# Tuning a minibinder against CopC

The surface this minibinder covers on the bacterial copper resistance protein CopC is made of beta strands and neighboring loops, with a mix of hydrophobic and polar side chains. The binder has 67 residues and three helices.

Target sequence: MKITIASLLLIILAGTARVEAHAFLKEAEPSVGCTVPASPNEVRIRFTENIEPAFSSIQVFDASGKEVDKRDVHLDRSDRALLHVSLPRLGAGIYKVVWRVVSVDTHVTNGNFTFRVTR

Starting binder sequence: QSEDLEVYRAFLEKFKRNPSKDNRRLIEIFLRLLRRRQASSKDASEEDKRALASLIREVEELLRRLA

A model of the two together, with the target as the first chain:
């Protein structure tokens, strides 16, 4: 009687398939460089990777360099790559969005863009 | 790689300046993040490996003090 070896290989050297995954800006609302007719209630940015919100930030500055966002950065309820920050009512002007995020793969990325409010 | 370590150090220094049991859970999350980075950094320079290990030890010490 012959015994077929079913000692199949349970040791999967797994886990090393991690691709280095930096989170880059995929889309934003307000859009990068756009002009909006009315004060948006928030900035939201979708990234190419899932985000650790506790160590990530989105800041919004007015033309004088004053931070105007509500410092309440949080993930979307349904999309772990979508980060939100609330805004008060903004006046007409140019605003700079500065973001720094930590992806779930631990990498830190940052960037900035502007948008304009005309009222 | 080393730019990330500067950001991690800045987080640690913030925690050290205002140690609080209210921040304990956030510091624990930070430790898990650092350990994930350590596990994925086999190709890092020896200098970066040492710096990350030092950060982890300092966070572990901080958590021990907050126990």
């Amino acid at each position: 009687m012959k015994i077929t070896i079913a000692s199949l290989l349970l040791i999967i050297l797994a886990g090393t398939a991690r691709v280095e995954a930096h989170a880059f800006l995929k889309e934003a609302e307000p859009s990068v460089g756009c002009t909006v007719p009315a004060s948006p209630n928030e900035v939201r940015i979708r990234f190419t990777e899932n985000i650790e919100p506790a160590f990530s930030s989105i800041q919004v500055f007015d033309a004088s360099g004053k931070e105007v966002d509500k410092r309440d950065v949080h993930l979307d309820r349904s999309d772990r790559a979508l980060l939100h920050v609330s805004l008060p009512r903004l006046g007409a002007g140019i605003y700079k969005v500065v973001w720094r995020v930590v992806s779930v793969d631990t990498h830190v990325t940052n960037g900035n863009f502007t948008f304009r409010v005309t009222r | 790689q080393s730019e990330d370590l500067e950001v991690y150090r800045a987080f640690l220094e913030k925690f050290k300046r205002n140690p609080s049991k209210d921040n304990r859970r956030l510091i624990e999350i930070f430790l898990r993040l650092l350990r994930r980075r350590q596990a994925s950094s086999k190709d890092a320079s020896e200098e970066d490996k040492r710096a990350l290990a030092s950060l982890i030890r300092e966070v572990e010490e901080l958590l021990r003090r907050l126990a």

At the start, binder Phe11, Phe15, Leu26 and Phe30 gather around target Phe55. On helix 1, Asp4 and Val7 rest against target Val108, and Tyr8 hydrogen-bonds to the backbone of target Thr106. On helix 2, Leu33 and Arg37 contact that threonine, Arg37 also bonding to its backbone, while Arg36 forms a salt bridge with target Glu52.

All structures and outcomes here are computed predictions, untested by experiment. Each design is made from and compared with the template, the best design so far, which is initially the starting sequence.

## R36E and R37I

With R36E and R37I, predicted binding is reduced. The variant cannot be placed reliably, so only the old contacts offer clues. Glutamate puts a negative charge where Arg36 pairs with target Glu52, and isoleucine cannot make arginine's side-chain hydrogen bonds near target Thr106. Either could be responsible.

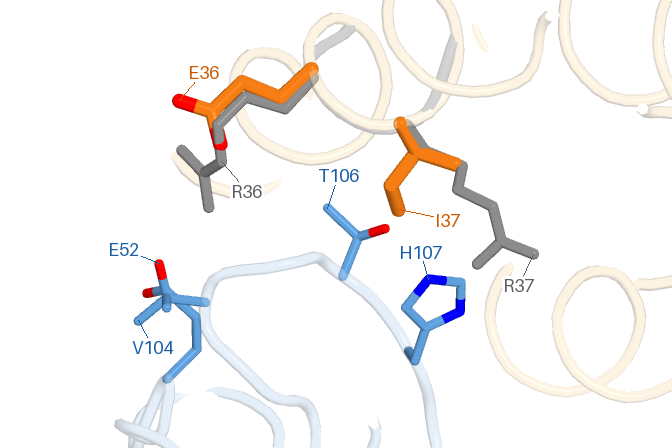
R36E and R37I overlaid on the template's pose, with old side chains in gray, new ones in orange and target Glu52, Val104, Thr106 and His107 in blue. In every panel, a dashed line is a polar contact in that particular model; the discussion ignores those that don't recur across predictions.

## E3Q, F15Y, S40D and K42L

Computed binding goes down with E3Q, F15Y, S40D and K42L, and the binding mode becomes uncertain. Of the replaced residues, only Phe15 makes substantial contact, with target Phe55. An added hydroxyl may suit that spot poorly, but its effect is not isolated.

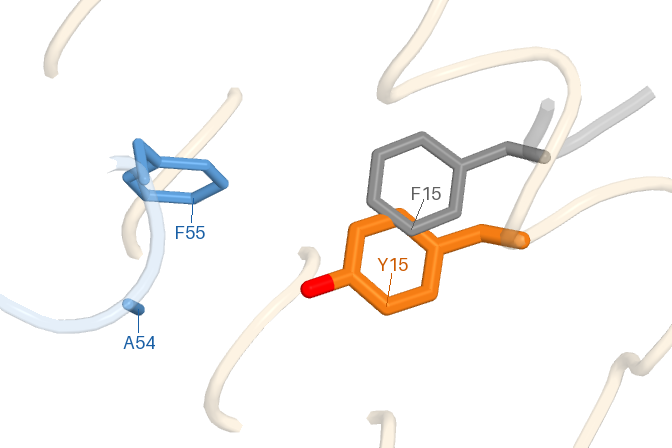
F15Y beside target Ala54 and Phe55.

## D4L, F11M, F30V and R36N

Combining D4L, F11M, F30V and R36N is predicted to destabilize the complex. No dependable pose emerges. The design removes two rings from around target Phe55, the charge that pairs with target Glu52 and the aspartate against target Val108, leaving several plausible causes.

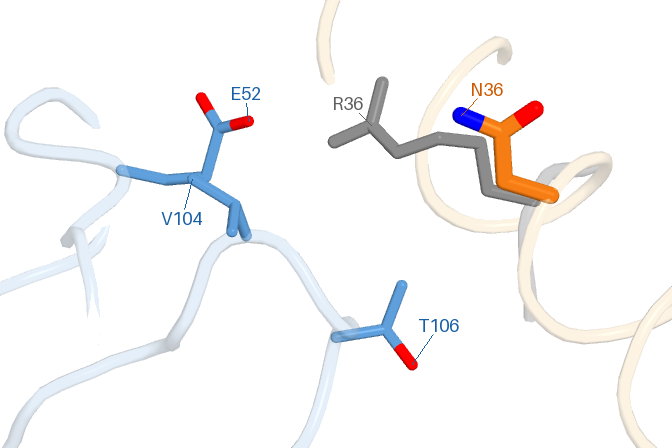
R36N superimposed on the template's pose near target Glu52, Val104 and Thr106.

## F30V and L33S

Predicted binding is weaker with F30V and L33S. In the template, these positions touch target Phe55 and Thr106, respectively. Smaller side chains probably bury less of that surface, although the new arrangement is too uncertain to confirm this.

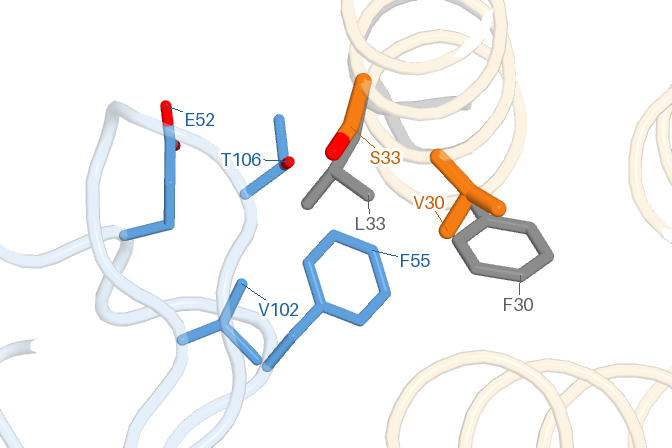
L33S and F30V on the template's pose, with target Glu52, Phe55, Val102 and Thr106.

## V7A, I29V, L33V and R36S

The set V7A, I29V, L33V and R36S is expected to reduce affinity. Each substitution shortens a side chain that reaches the target, at Val108, Phe55 (only faintly), Thr106 and Glu52, respectively. Lost reach is a reasonable inference, but there is no trustworthy pose to inspect.

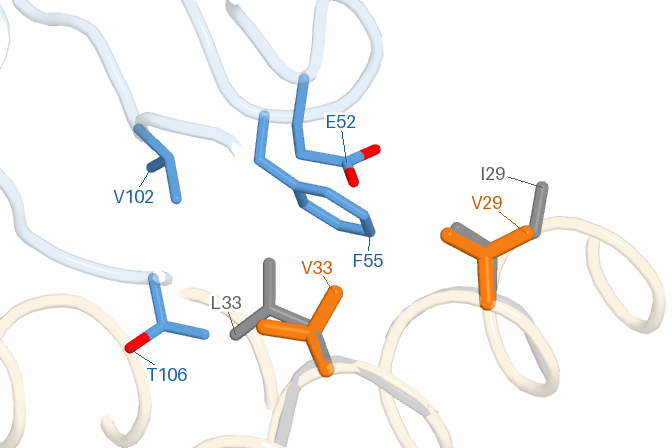
L33V and I29V laid over the template's pose, near target Glu52, Phe55, Val102 and Thr106.

## F15H

F15H alone lowers predicted binding and leaves the binder's placement in doubt. Histidine keeps a ring but is smaller and more polar than phenylalanine, which suggests that this position beside target Phe55 prefers a hydrophobic side chain.

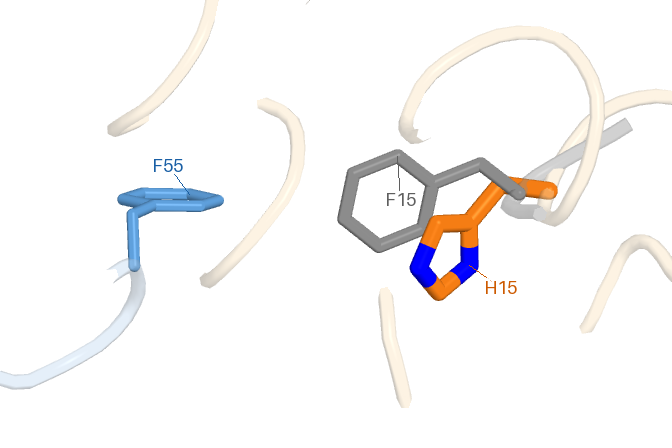
F15H overlaid on the template's pose beside target Phe55.

## L26K and I29L

With L26K and I29L, predicted binding is much stronger. Lys26 keeps leucine's contact with target Phe55, and also lies against target Ala54 and hydrogen-bonds to its backbone. Leu29 settles against target Phe55, which isoleucine only grazes, and binder Leu33 gains contact with target Val102.

Lysine can suit the edge of a hydrophobic patch because its carbon chain packs while its amine reaches a polar partner. Neither substitution is tested alone, so the credit belongs to the pair. This design becomes the template.

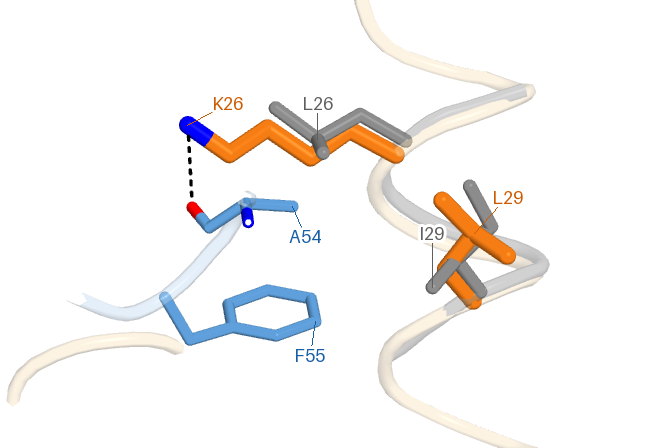
L26K and I29L with target Ala54 and Phe55.

## E6R

Predicted binding is essentially unchanged by E6R. Neither side chain makes lasting contact with CopC, which probably explains why the charge reversal is tolerated. The template keeps Glu6.

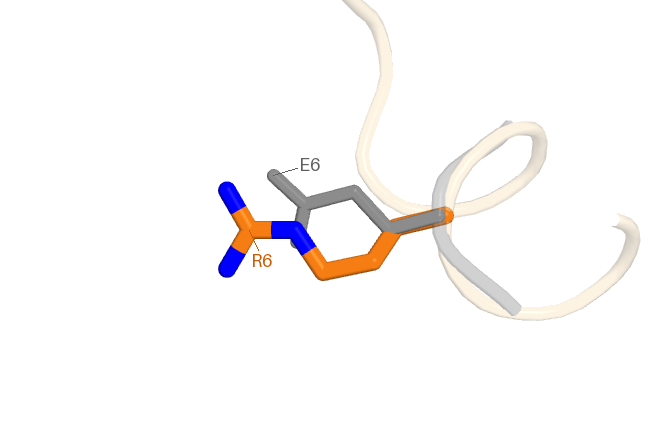
E6R, with no target residue near enough to show.

## A10E

A10E is expected to enhance affinity. Alanine has no stable target contact, whereas the longer, negatively charged glutamate forms a salt bridge with target Arg100. Binder Phe11 also picks up contact with target Val102. The new charge pair is the likeliest source of the gain, and Glu10 joins the template.

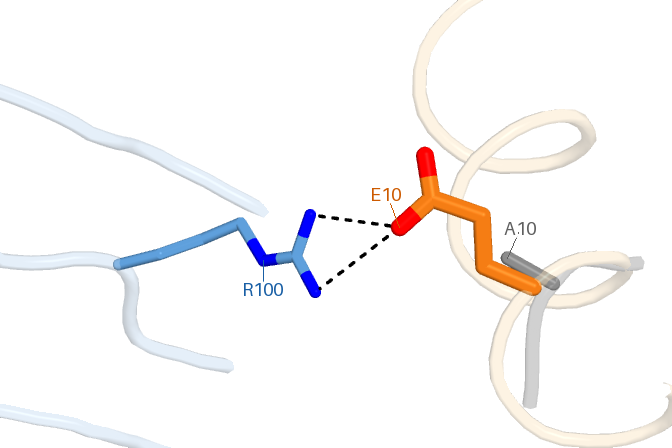
A10E and target Arg100.

## D4N, E10Y, L29K and L33Q

Computed binding drops sharply with D4N, E10Y, L29K and L33Q, and the pose is unresolved. In the template, Asp4 hydrogen-bonds to target His107 and the backbone of target Val108. Asparagine may alter those bonds, tyrosine cannot keep the salt bridge to target Arg100, and polar side chains replace the leucines covering target Phe55, Val102 and Thr106. Their separate costs are unknown.

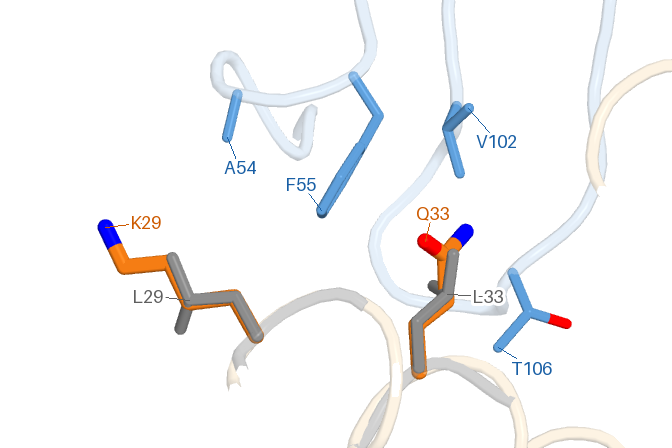
L33Q and L29K placed on the template's pose, with target Ala54, Phe55, Val102 and Thr106.

## F15N

F15N is predicted to destabilize the complex greatly. Asparagine loses the contact with target Phe55, and binder Phe11 loses its contact with target Val102. As with histidine, a smaller, more polar residue fares worse, perhaps because the phenyl ring also supports neighboring binder side chains.

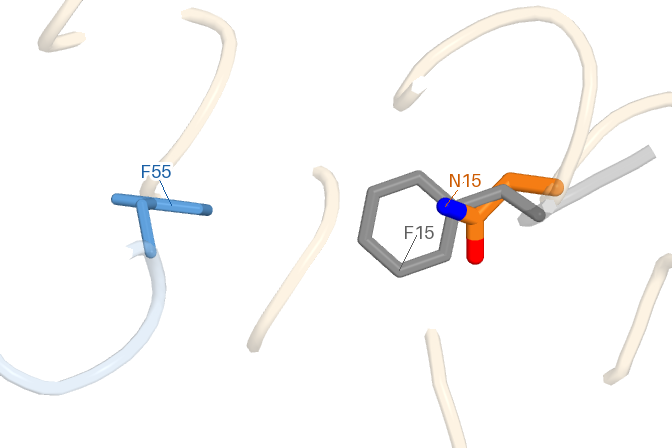
F15N with target Phe55.

## R37Y

Predicted binding is much weaker with R37Y. Both side chains rest against target Thr106, and the variant even adds contacts, from binder Tyr8 to target Val108 and from binder Leu33 to target Phe55. The contacts do not explain the loss: touching more of the target need not improve a design.

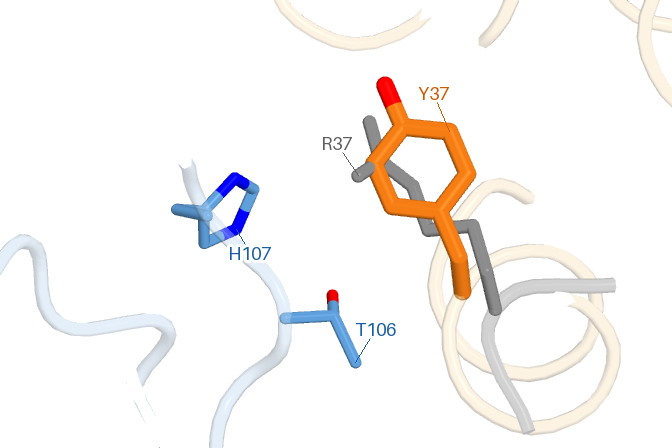
R37Y beside target Thr106 and His107.

## R24E and L52V

R24E and L52V leave computed binding about the same. These binder positions, on helices 2 and 3, have no persistent target contact before or after. Neither substitution is kept.

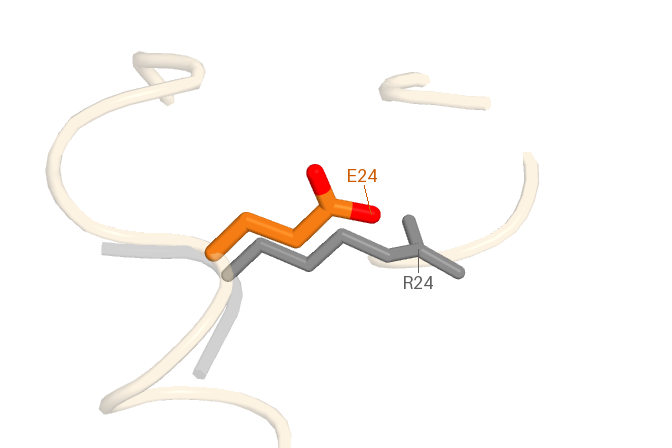
R24E, with no target residue within drawing range.

## E10Y, F11L, F30V and L33F

Together, E10Y, F11L, F30V and L33F are expected to reduce affinity severely. The design gives up the charge facing target Arg100, shrinks two side chains around target Phe55 and adds bulk near target Val102 and Thr106. Hydrophobic character may not suffice without a matching shape, but with no reliable pose and a salt bridge also removed, that remains a guess.

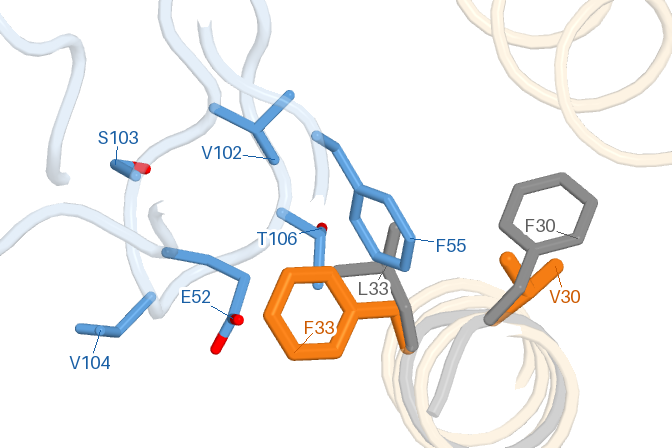
L33F and F30V with target Glu52, Phe55, Val102, Ser103, Val104 and Thr106.

## L12V, P19L, K42P and A51E

Predicted binding is improved by L12V, P19L, K42P and A51E. None of these positions consistently touches CopC, before or after. Elsewhere, binder Leu33 gains contact with target Phe55, binder Phe15 now only brushes it, and binder Phe11 and Leu33 lose contact with target Val102.

These shifts do not clearly explain the gain. Proline restricts the backbone, so removing one from a loop and adding one to another might adjust how the helices sit. All four substitutions enter the template.

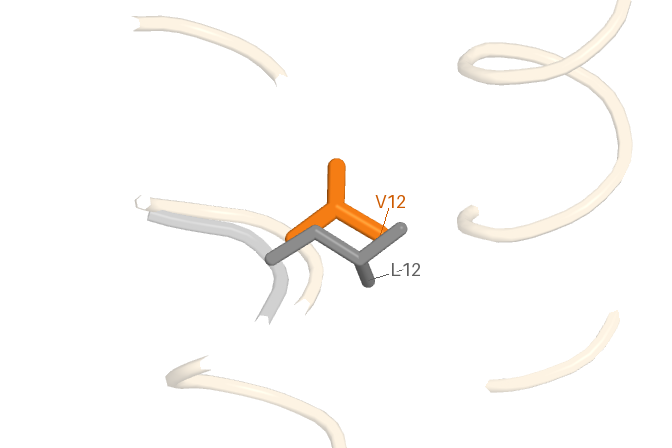
L12V, with no target residue close enough to appear.

## V7I, Y8F, F15H and R37K

With V7I, Y8F, F15H and R37K, predicted binding is greatly reduced. Ile7 retains contact with target Arg100 and Val108, as Lys37 does with target Thr106. Phe8 meets target Val108 but lacks the hydroxyl for tyrosine's bond to the backbone of target Thr106. Binder His15 makes no lasting contact, Lys26 slips off target Phe55, and Leu33 regains target Val102.

The missing hydrogen bond is one suspect. Another is His15, already unfavorable alone in an earlier template.

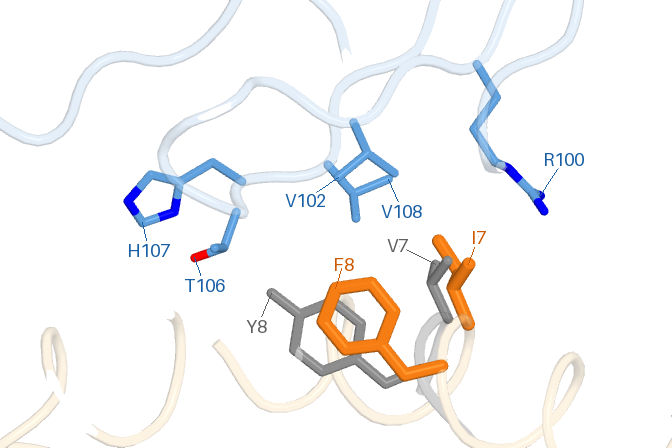
V7I and Y8F with target Arg100, Val102, Thr106, His107 and Val108.

## D4Y and V7M

Computed binding falls steeply with D4Y and V7M, and the binder has no well-defined placement. Tyrosine replaces the compact carboxylate that bonds to target His107 and the backbone of target Val108, while methionine lengthens the side chain against target Arg100 and Val108. Lost bonds, crowding or both may be at work.

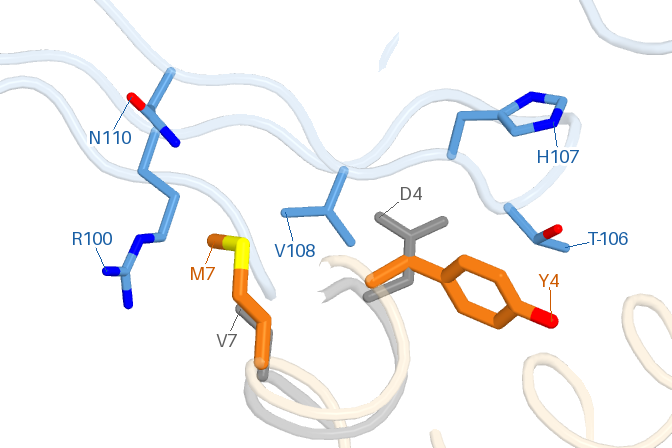
V7M and D4Y near target Arg100, Thr106, His107, Val108 and Asn110.

## F11Y and L29N

The pair F11Y and L29N weakens predicted binding. Tyr11 stays against target Phe55 and adds a hydrogen bond to its backbone. However, Asn29 scarcely reaches that residue, and binder Lys26 loses its bond to target Ala54. These losses may outweigh the new bond, though tyrosine's own effect is unknown. The template is retained.

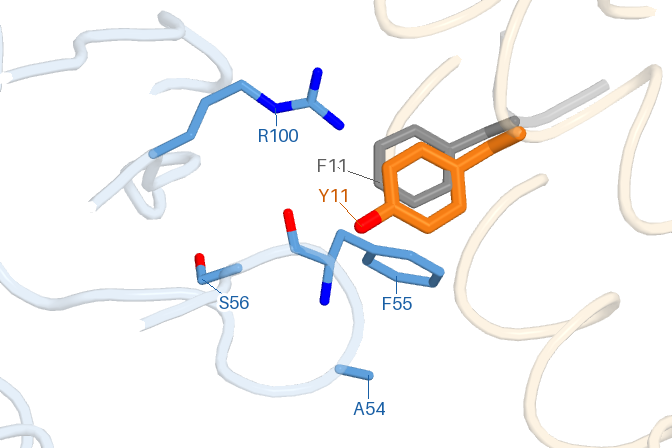
F11Y with target Ala54, Phe55, Ser56 and Arg100.

## The resulting binder

The best design overall carries A10E, L12V, P19L, L26K, I29L, K42P and A51E. Its predicted binding is far stronger than that of the starting binder, and its interface is modelled with confidence.

Final binder sequence: QSEDLEVYREFVEKFKRNLSKDNRRKIELFLRLLRRRQASSPDASEEDKRELASLIREVEELLRRLA

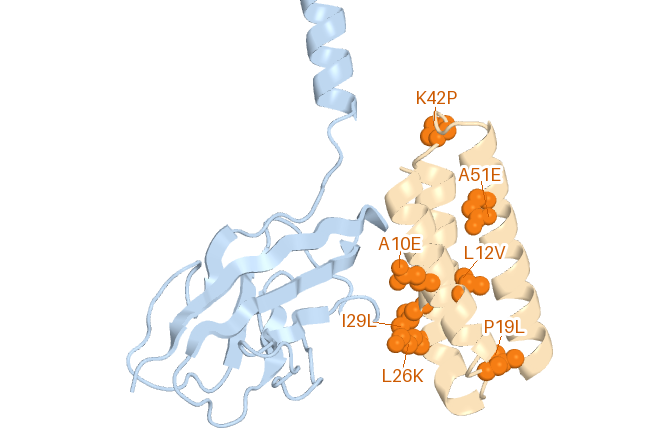
The whole final complex, with CopC in pale blue, the binder in pale orange and side chains that differ from the start as orange spheres.

## What CopC wants from a binder

The predictions favor a hydrophobic cradle for target Phe55, built from binder Phe11, Leu29, Phe30 and Leu33, with Lys26 at its edge bonding to the backbone of target Ala54. They also favor phenylalanine over histidine or asparagine at binder position 15, even though its final target contact is faint.

Along the target's strands, the preferred design uses compact Asp4 and Val7 against target Val108, with hydrogen bonds from binder Asp4 and Tyr8. Complementary charges complete the interface: binder Glu10 pairs with target Arg100, binder Arg36 with target Glu52, and binder Asp43 with target Arg18. Only the first pairing is supported by a single substitution.

The predictions argue against tyrosine in place of binder Arg37, which lies against target Thr106. Less directly, since the evidence comes from combined substitutions, they discourage smaller or polar replacements for the cradle's phenylalanines and leucines, extra bulk at binder positions 4 and 7, and removal of the Tyr8 hydroxyl or the charges at binder positions 10 and 36.